Side-chain changes in a nanobody against Diphthamide biosynthesis protein 3

The starting design is a nanobody (VHH) of 125 residues, modelled against Diphthamide biosynthesis protein 3 from Debaryomyces hansenii.

Target sequence: METIYDEIEIEDFTFDPVTQLFQYPCPCGDRFAVSIDDLNDGEDIAVCPSCSLMVKVIFEPEDLQEYYDEI

Starting nanobody: QVQLVESGGGLVQTGGSLRLSCAASGRTSDIFALGWFRQAPGKEREFVSSIRVSGGTTFYANSVKGRFTISRDNAKNTVYLQMNSLKAEDTAVYYCAAIVPIDGDYRRGDFEYYWGQGTQVTVSS

The predicted pose of the binder on its target:
């Protein structure tokens, strides 16, 4: 059973093309994180590594395509 | 420790092509991603392209999409940047970067960056 702290639209995350992570501020001062490849593989949860809170990432498959180059 | 050695820079005319190479050595099994950055005179270092070691996922800066291609030779820990249709604004020192998770878990978002010495690319009209 997963306890979801919040549901966050993917547009509200920051994407880093070098680390290939989406990140969003966590109340604890760290950041929720999930990789674009993990989202593409069917994950929809970003986890804060410090406090283990989870958020559901709200997105459509087409939203990921806009981040990937030339697919 | 990861060591990076770039090569392939030079002088080329507008519309021309160059291929940069970056050979990684040392603790290369820890590398999560390899990439290229560039720095023009008077400007900050900017992202050009990256490639994830696992799975080969690539990204490009908007200014180079469709003109530059990043690739990697898995057997040699070497990354390449094929630069086509070069423009004057591509003139810069190009740096290879290796991105390593500090504690072995990329999901924590903490990375160490290793840099090469850079290779000059000059595009003249």
């Amino acid at each position: 059973m997963e306890t979801i702290y919040d549901e966050i639209e993917i547009e509200d995350f920051t994407f880093d093309p070098v680390t290939q992570l989406f990140q969003y501020p966590c109340p604890c001062g760290d950041r929720f994180a999930v990789s674009i490849d993990d989202l593409n593989d069917g994950e929809d949860i970003a986890v804060c590594p410090s406090c283990s809170l989870m958020v559901k990432v709200i997105f459509e498959p087409e939203d990921l395509q806009e981040y990937y180059d030339e697919i | 420790q990861v060591q990076l050695v770039e090569s392939g820079g030079g002088l080329v005319q507008t519309g021309g092509s160059l291929r940069l190479s970056c050979a990684a050595s040392g603790r290369t099994s820890d590398i999560f991603a390899l990439g290229w950055f560039r720095q023009a005179p008077g400007k900050e270092r900017e992202f050009v392209s990256s490639i994830r070691v696992s799975g080969g996922t690539t990204f490009y800066a908007n200014s180079v999409k469709g003109r530059f291609t990043i690739s990697r030779d898995n057997a040699k820990n070497t990354v390449y940047l094929q630069m086509n249709s070069l423009k004057a604004e591509d003139t810069a020192v190009y740096y290879c970067a290796a991105i390593v998770p500090i504690d072995g878990d990329y999901r924590r978002g903490d990375f160490e960056y290793y840099w090469g010495q850079g290779t000059q690319v000059t595009v003249s009209s």

The nanobody gathers around the target's Pro17–Val18–Thr19 loop, using all three CDRs and the framework residues Phe37 and Phe47. CDR2 also meets Gln20, Asp37 and Tyr68 of the target, while CDR3 reaches Leu21, Ser35, Asp38 and Pro49. Numbering is sequential along each chain and follows no antibody scheme.

All structures and binding effects described here are computed, not measured. Each step alters the nanobody and is compared with the parent, the best design up to that point.

1. The change p.Tyr106Thr replaces a CDR3 residue that rests on the target's Ser35 and hydrogen-bonds to Asp38. Predicted affinity is far lower, and the parent stays. No reliable bound arrangement emerges; threonine is probably too short to span the strand and helix that tyrosine touches.

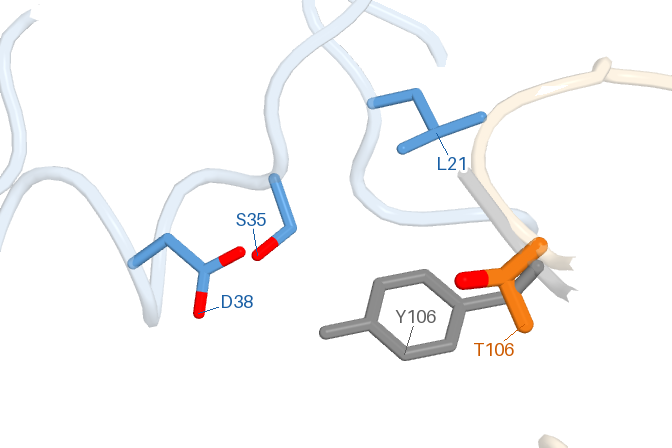
The p.Tyr106Thr site with target Leu21, Ser35 and Asp38; in close-ups the old side chain is gray, the new one orange and target residues blue. Throughout, dashed lines are the polar contacts of just the one model drawn; the text follows the consensus of the predictions, so the two can differ.

2. In CDR2, p.Ser50Met removes a hydroxyl that hydrogen-bonds to the backbone of target Pro17. This is predicted to diminish binding sharply and is dropped. The model cannot place the variant with confidence, perhaps because methionine is bulkier and cannot donate that bond.

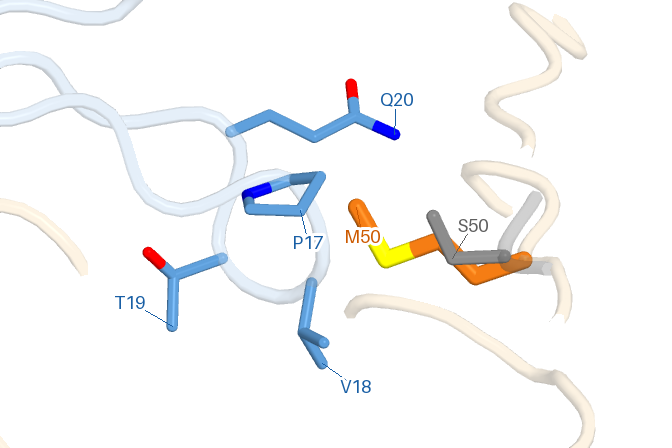
The p.Ser50Met variant laid onto the parent's pose, with target Pro17, Val18, Thr19 and Gln20.

3. Phe111 of CDR3 lies against the target's Thr19 and Leu21, and p.Phe111His substitutes a smaller, polar ring. The change is expected to hurt greatly and is not kept. Its binding mode is uncertain, but histidine plausibly makes a poor partner for leucine's hydrocarbon surface.

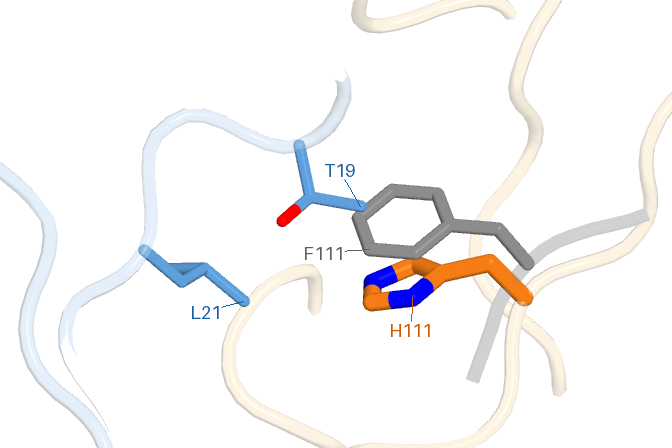
The p.Phe111His site beside target Thr19 and Leu21.

4. This step combines p.Thr57Arg, p.Tyr106Val and p.Gly109Leu. Thr57 in CDR2 hydrogen-bonds to target Gln20 and Asp37 and touches Tyr68; Tyr106 meets Ser35 and Asp38; Gly109 in CDR3 grazes Leu21, Gln23 and Arg31. The set is computed to be highly unfavorable and is discarded. No dependable complex results, and although shortening residue 106 recalls step 1, blame cannot be apportioned.

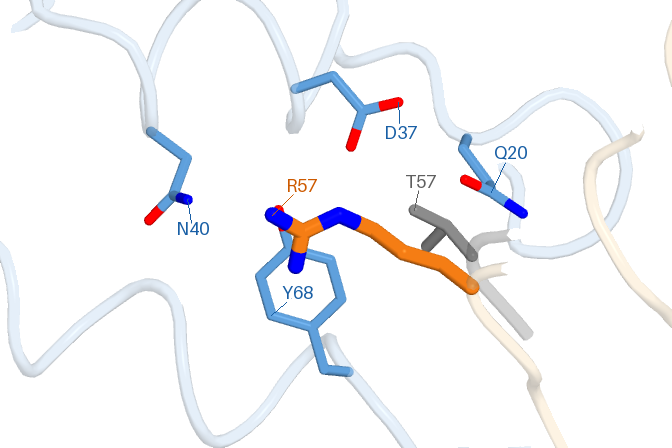
The p.Thr57Arg site with target Gln20, Asp37, Asn40 and Tyr68.

5. In CDR1, p.Phe32Tyr adds a hydroxyl to a ring resting on target Thr19. It is expected to enhance affinity, and the variant becomes the parent. Tyr32 keeps that contact and hydrogen-bonds to the Thr19 backbone, so the gain probably comes from adding a polar bond without giving up packing.

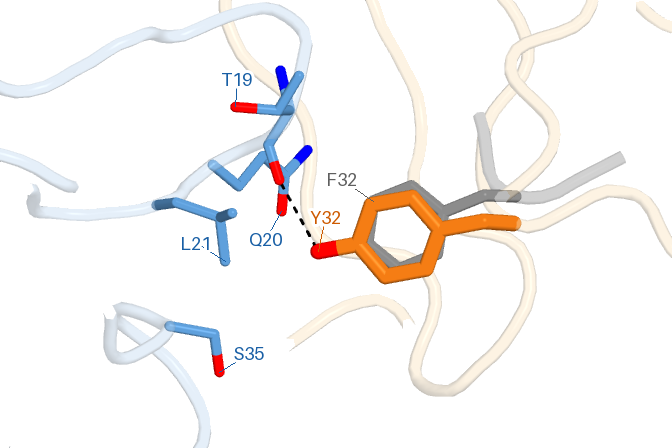
The p.Phe32Tyr site with target Thr19, Gln20, Leu21 and Ser35.

6. With p.Tyr106Ser, a small side chain replaces the ring that contacts target Ser35 and Asp38. Predicted affinity is much lower, so tyrosine remains. Ser106 only brushes Leu21, and neighboring Arg107 loses its salt bridge to Asp38, although Arg52 gains contact with Gln20. As with threonine, a hydroxyl seems insufficient without the ring's reach.

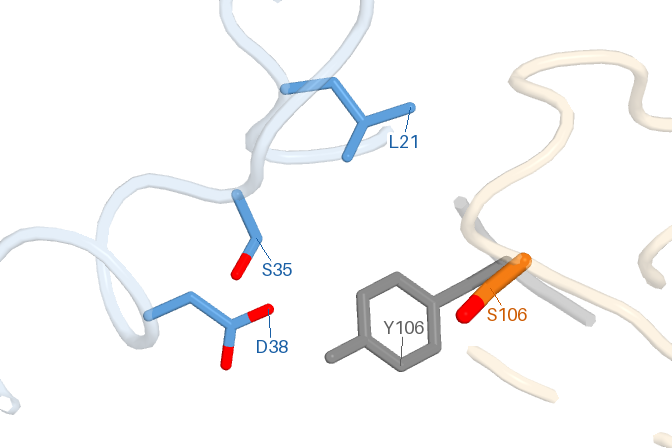
The p.Tyr106Ser site with target Leu21, Ser35 and Asp38.

7. The CDR1 change p.Ala33Val enlarges a residue in marginal contact with target Val18. It is predicted to boost binding and is carried forward. Val33 only skims Val18 and Gln20, but the nanobody's Ser50 gains a hydrogen bond to Gln20, suggesting an indirect benefit.

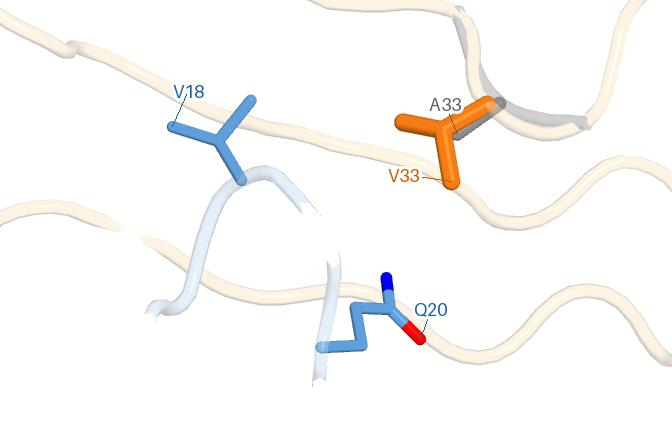
The p.Ala33Val site near target Val18 and Gln20.

8. Three CDR2 changes come together: p.Ser50Met, p.Ile51Lys and p.Thr57Lys. Ser50 bonds to target Pro17 and Gln20, Ile51 scarcely reaches Gln20, and Thr57 contacts Gln20, Asp37 and Tyr68. The combination is expected to reduce affinity severely and is set aside. No credible placement is found; Met50, unfavorable alone in step 2, may be reason enough.

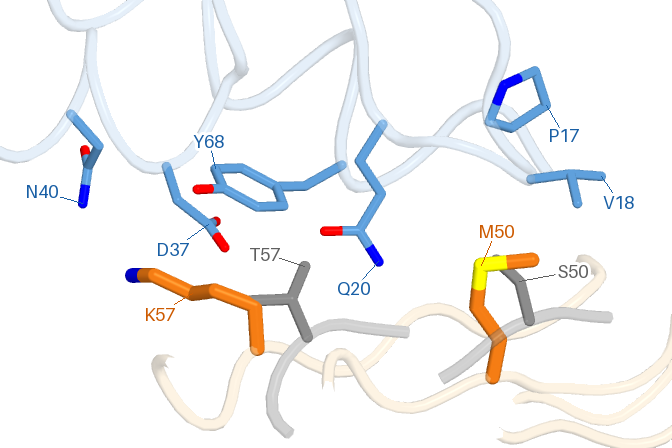
The p.Thr57Lys and p.Ser50Met sites with target Pro17, Val18, Gln20, Asp37 and Tyr68.

9. The change p.Ser50Gly removes the side chain that bonds to target Pro17 and Gln20. A large loss of binding is predicted, and the parent stands. The complex is again poorly defined. Since both larger and smaller replacements fare badly, the missing hydroxyl is the likely common cause.

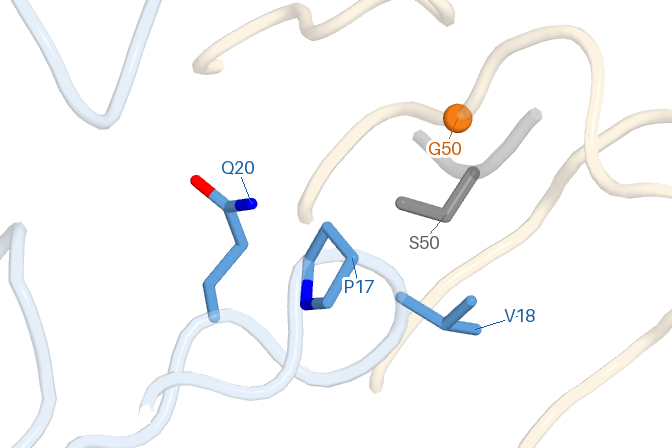
The p.Ser50Gly site with target Pro17, Val18 and Gln20.

10. Next come p.Tyr32Ser, p.Ser50Leu and p.Tyr113Trp, at residues contacting, respectively, target Thr19, Pro17 with Gln20, and Val18. Together they are expected to hurt badly, and none is retained. The model settles on no trustworthy complex. Losing the ring at 32 or the hydroxyl at 50 could explain this, leaving tryptophan in CDR3 unjudged.

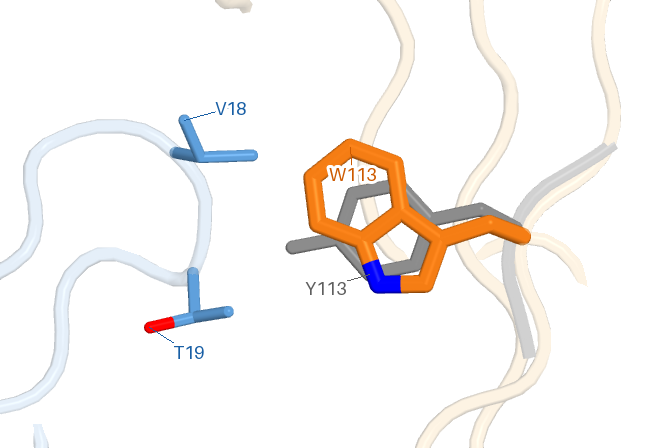
The p.Tyr113Trp site, with the variant laid onto the parent's pose, beside target Val18 and Thr19.

11. Ile99 of CDR3 packs against target Val18, and p.Ile99Met exchanges it for an unbranched chain. This is computed to be strongly unfavorable and is dropped. Met99 touches both Val18 and Thr19, so the contacts do not explain the loss; isoleucine's more rigid shape may matter.

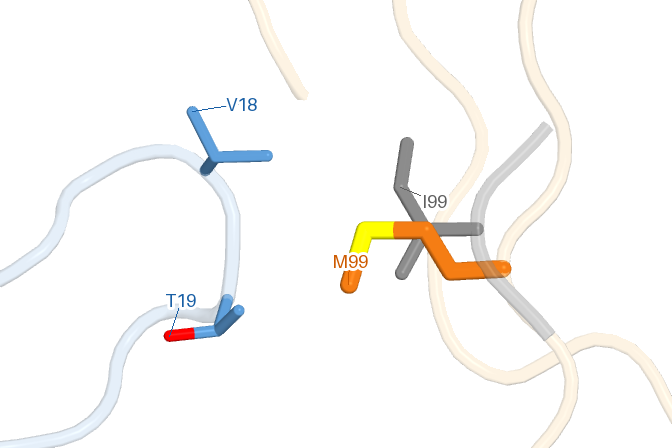
The p.Ile99Met site with target Val18 and Thr19.

12. This step joins p.Arg52Ile, p.Thr57Asn and p.Tyr113Asn. Arg52 in CDR2 forms a salt bridge with target Asp37, Thr57 bonds to Asp37 and Gln20, and Tyr113 leans on Val18. Predicted affinity is far lower, leaving the parent in place. The variant has no convincing bound position, possibly because it disturbs the acidic helix and the loop at once.

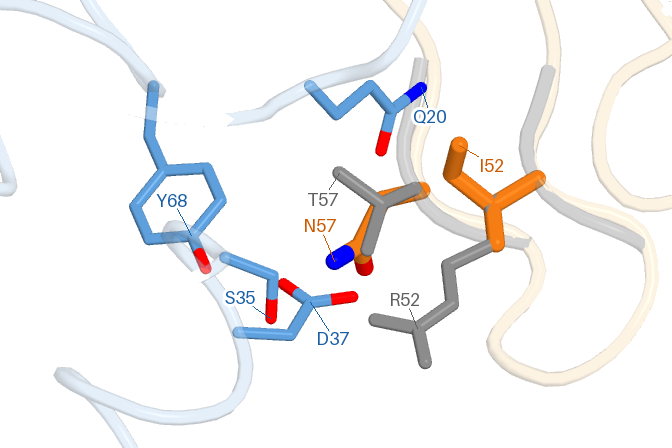
The p.Thr57Asn and p.Arg52Ile sites, laid onto the parent's pose, with target Gln20, Ser35, Asp37 and Tyr68.

13. The changes p.Ser50Thr, p.Thr58His and p.Tyr113Phe alter the partner of target Pro17 and Gln20, a CDR2 residue without steady contact, and a partner of Val18. The set is expected to enhance affinity and becomes the parent. Thr50 keeps the Pro17 bond and gains packing on Val18, while Phe113 still meets Val18. His58 lies against the target's terminal Asp69 and Ile71 and hydrogen-bonds to both backbones. These additions may outweigh the loss of residue 50's bond and Thr57's packing with Gln20, but no single change can be credited.

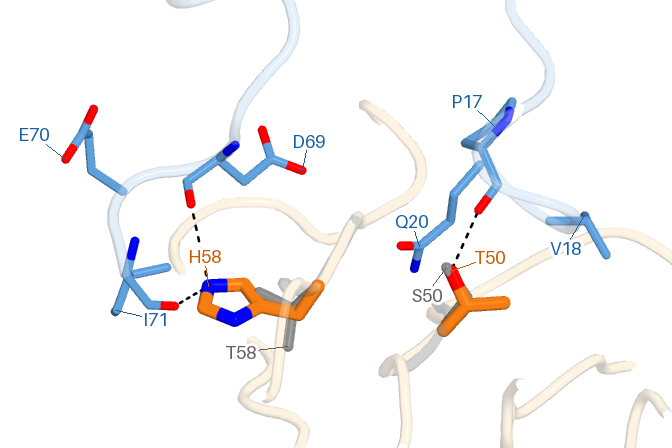
The p.Ser50Thr and p.Thr58His sites with target Pro17, Val18, Gln20, Asp69 and Ile71.

14. In CDR2, p.Arg52Thr and p.Thr57Ser alter two partners of target Asp37, while p.Phe59Tyr modifies a ring lying among Phe15, Pro17, Gln20, Ile36 and Tyr68. The trio is predicted to diminish binding greatly and is discarded. Thr52 and Ser57 both hydrogen-bond to Asp37, but the salt bridge is gone. Tyr59 gains Tyr67 while losing Ile36 and Tyr68, and His58 releases Ile71. New hydrogen bonds from Thr50 and Tyr106 apparently do not compensate.

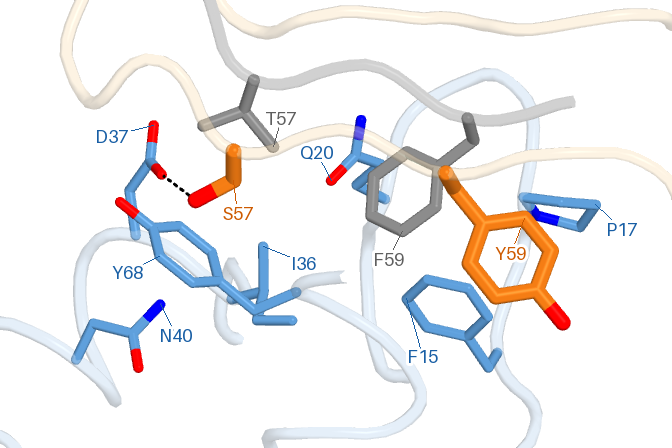
The p.Phe59Tyr and p.Thr57Ser sites with target Phe15, Pro17, Gln20, Ile36, Asp37 and Tyr68.

15. One change falls in each CDR: p.Tyr32His, p.Arg52Gly and p.Arg108Tyr, at residues engaging target Thr19, Asp37 and Pro49, respectively. A steep fall in affinity is expected, so the parent stays. His32 keeps the Thr19 bond without the packing, Tyr108 keeps the Pro49 packing without the backbone bond, and Gly52 forms no salt bridge. The nanobody's Ser54 and Gly55 now bond to Asp37, but residues 57 to 59 each lose a contact. The penalty may be cumulative.

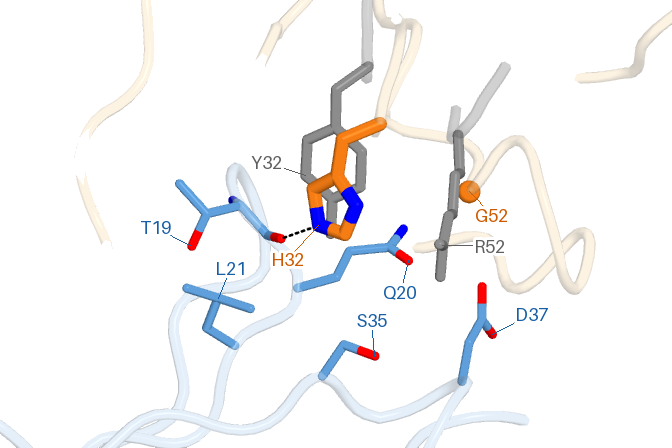
The p.Tyr32His and p.Arg52Gly sites with target Thr19, Gln20, Leu21, Ser35 and Asp37.

16. The change p.Tyr32Gln puts a flexible amide in place of the ring that packs against and bonds to target Thr19. It is expected to hurt considerably and is not kept. Gln32 makes no lasting contact, and Arg108 loses its bond to Pro49. Polarity alone seems inadequate here; a large ring probably supplies packing and positions the hydroxyl.

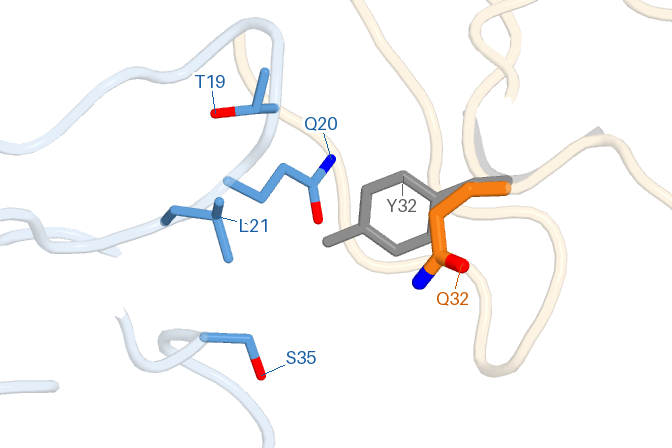
The p.Tyr32Gln site with target Thr19, Gln20, Leu21 and Ser35.

17. In CDR3, p.Arg107Ser removes the charge paired with target Asp38. Predicted affinity is about the same, and the parent is retained. Ser107 merely grazes the target's Ala33, and Arg108 loses its bond to Pro49. Both bonds therefore seem dispensable, perhaps because water competes for them.

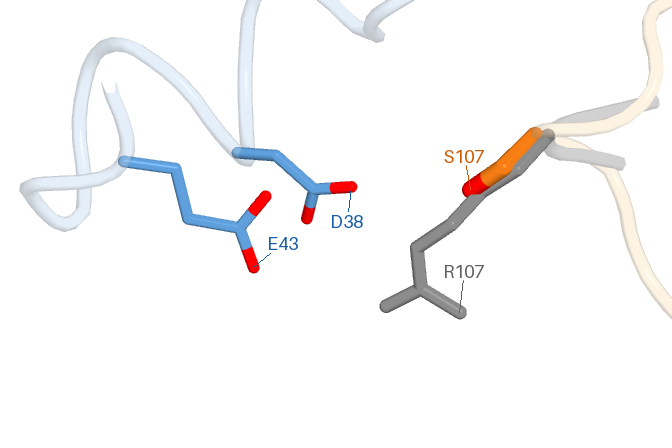
The p.Arg107Ser site with target Asp38 and Glu43.

18. The changes p.Tyr32Phe, p.Val33Ala and p.Thr50Ser restore starting residues at positions facing the target's Pro17 to Gln20. The reversal is computed to be highly unfavorable and is dropped. Phe32 loses the Thr19 bond, Ala33 no longer reaches Gln20, and Ser50 loses the Val18 packing. This agrees with steps 5 and 7, although it does not isolate the value of Thr50.

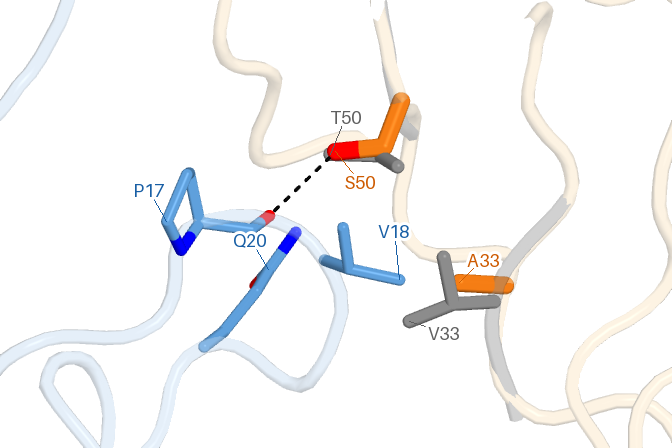
The p.Thr50Ser and p.Val33Ala sites with target Pro17, Val18 and Gln20.

19. The change p.Thr57Asn replaces a residue that bonds to target Gln20 through its own backbone, bonds to Asp37, and packs against Asp37 and Tyr68. Predicted affinity is much lower, so threonine stays. Asn57 keeps the Asp37 bond and Tyr68 contact but loses the Gln20 bond and Asp37 packing, while Phe59 trades Ile36 for Tyr67. Threonine's compact, branched shape may hold this part of CDR2 in position.

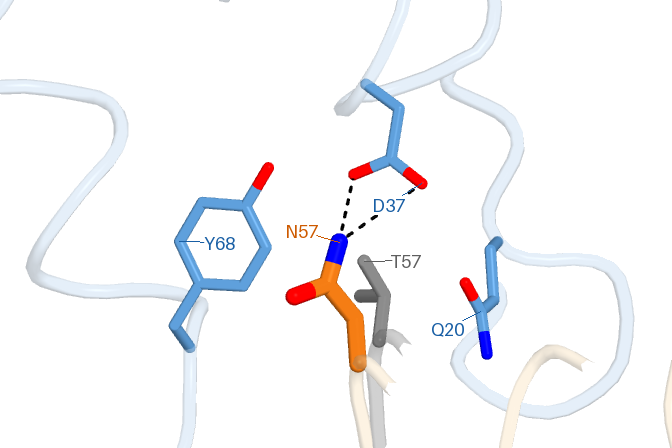
The p.Thr57Asn site with target Gln20, Asp37 and Tyr68.

The best design overall comes from step 13 and carries p.Phe32Tyr, p.Ala33Val, p.Ser50Thr, p.Thr58His and p.Tyr113Phe. Its predicted affinity is far higher than that of the starting design, and its interface is modelled with confidence. Framework Tyr60 and Lys65 also engage the target's Asp69, through a backbone hydrogen bond and a salt bridge, respectively.

Final nanobody: QVQLVESGGGLVQTGGSLRLSCAASGRTSDIYVLGWFRQAPGKEREFVSTIRVSGGTHFYANSVKGRFTISRDNAKNTVYLQMNSLKAEDTAVYYCAAIVPIDGDYRRGDFEFYWGQGTQVTVSS

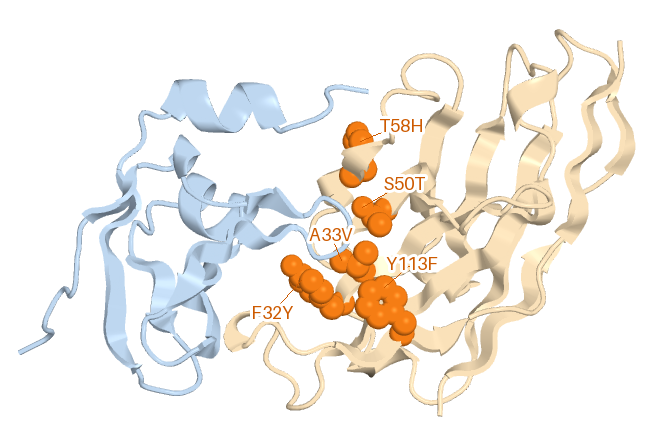
The whole final complex, with the target pale blue, the nanobody pale orange and side chains that differ from the start as orange spheres.

The predictions favor a binder that surrounds the target's Pro17–Thr19 loop with hydrophobic packing and hydrogen-bonds to its backbone. On the nanobody this means tyrosine at 32, valine at 33, a small hydroxyl-bearing residue at 50, isoleucine at 99 and phenylalanine at 111. Near the target's Asp37 and Asp38, they favor threonine at 57 and the long reach of tyrosine at 106. Arg52, Phe59 and His58, the last reaching the target's tail, belong to the favored design but are tested only alongside other changes. Positions 107 and 113 tolerate serine and phenylalanine, respectively. The changes to avoid, by these predictions, are shortening residue 106, removing the hydroxyl at 50, giving up the large rings at 32 or 111, and replacing branched Thr57 or Ile99 with longer side chains.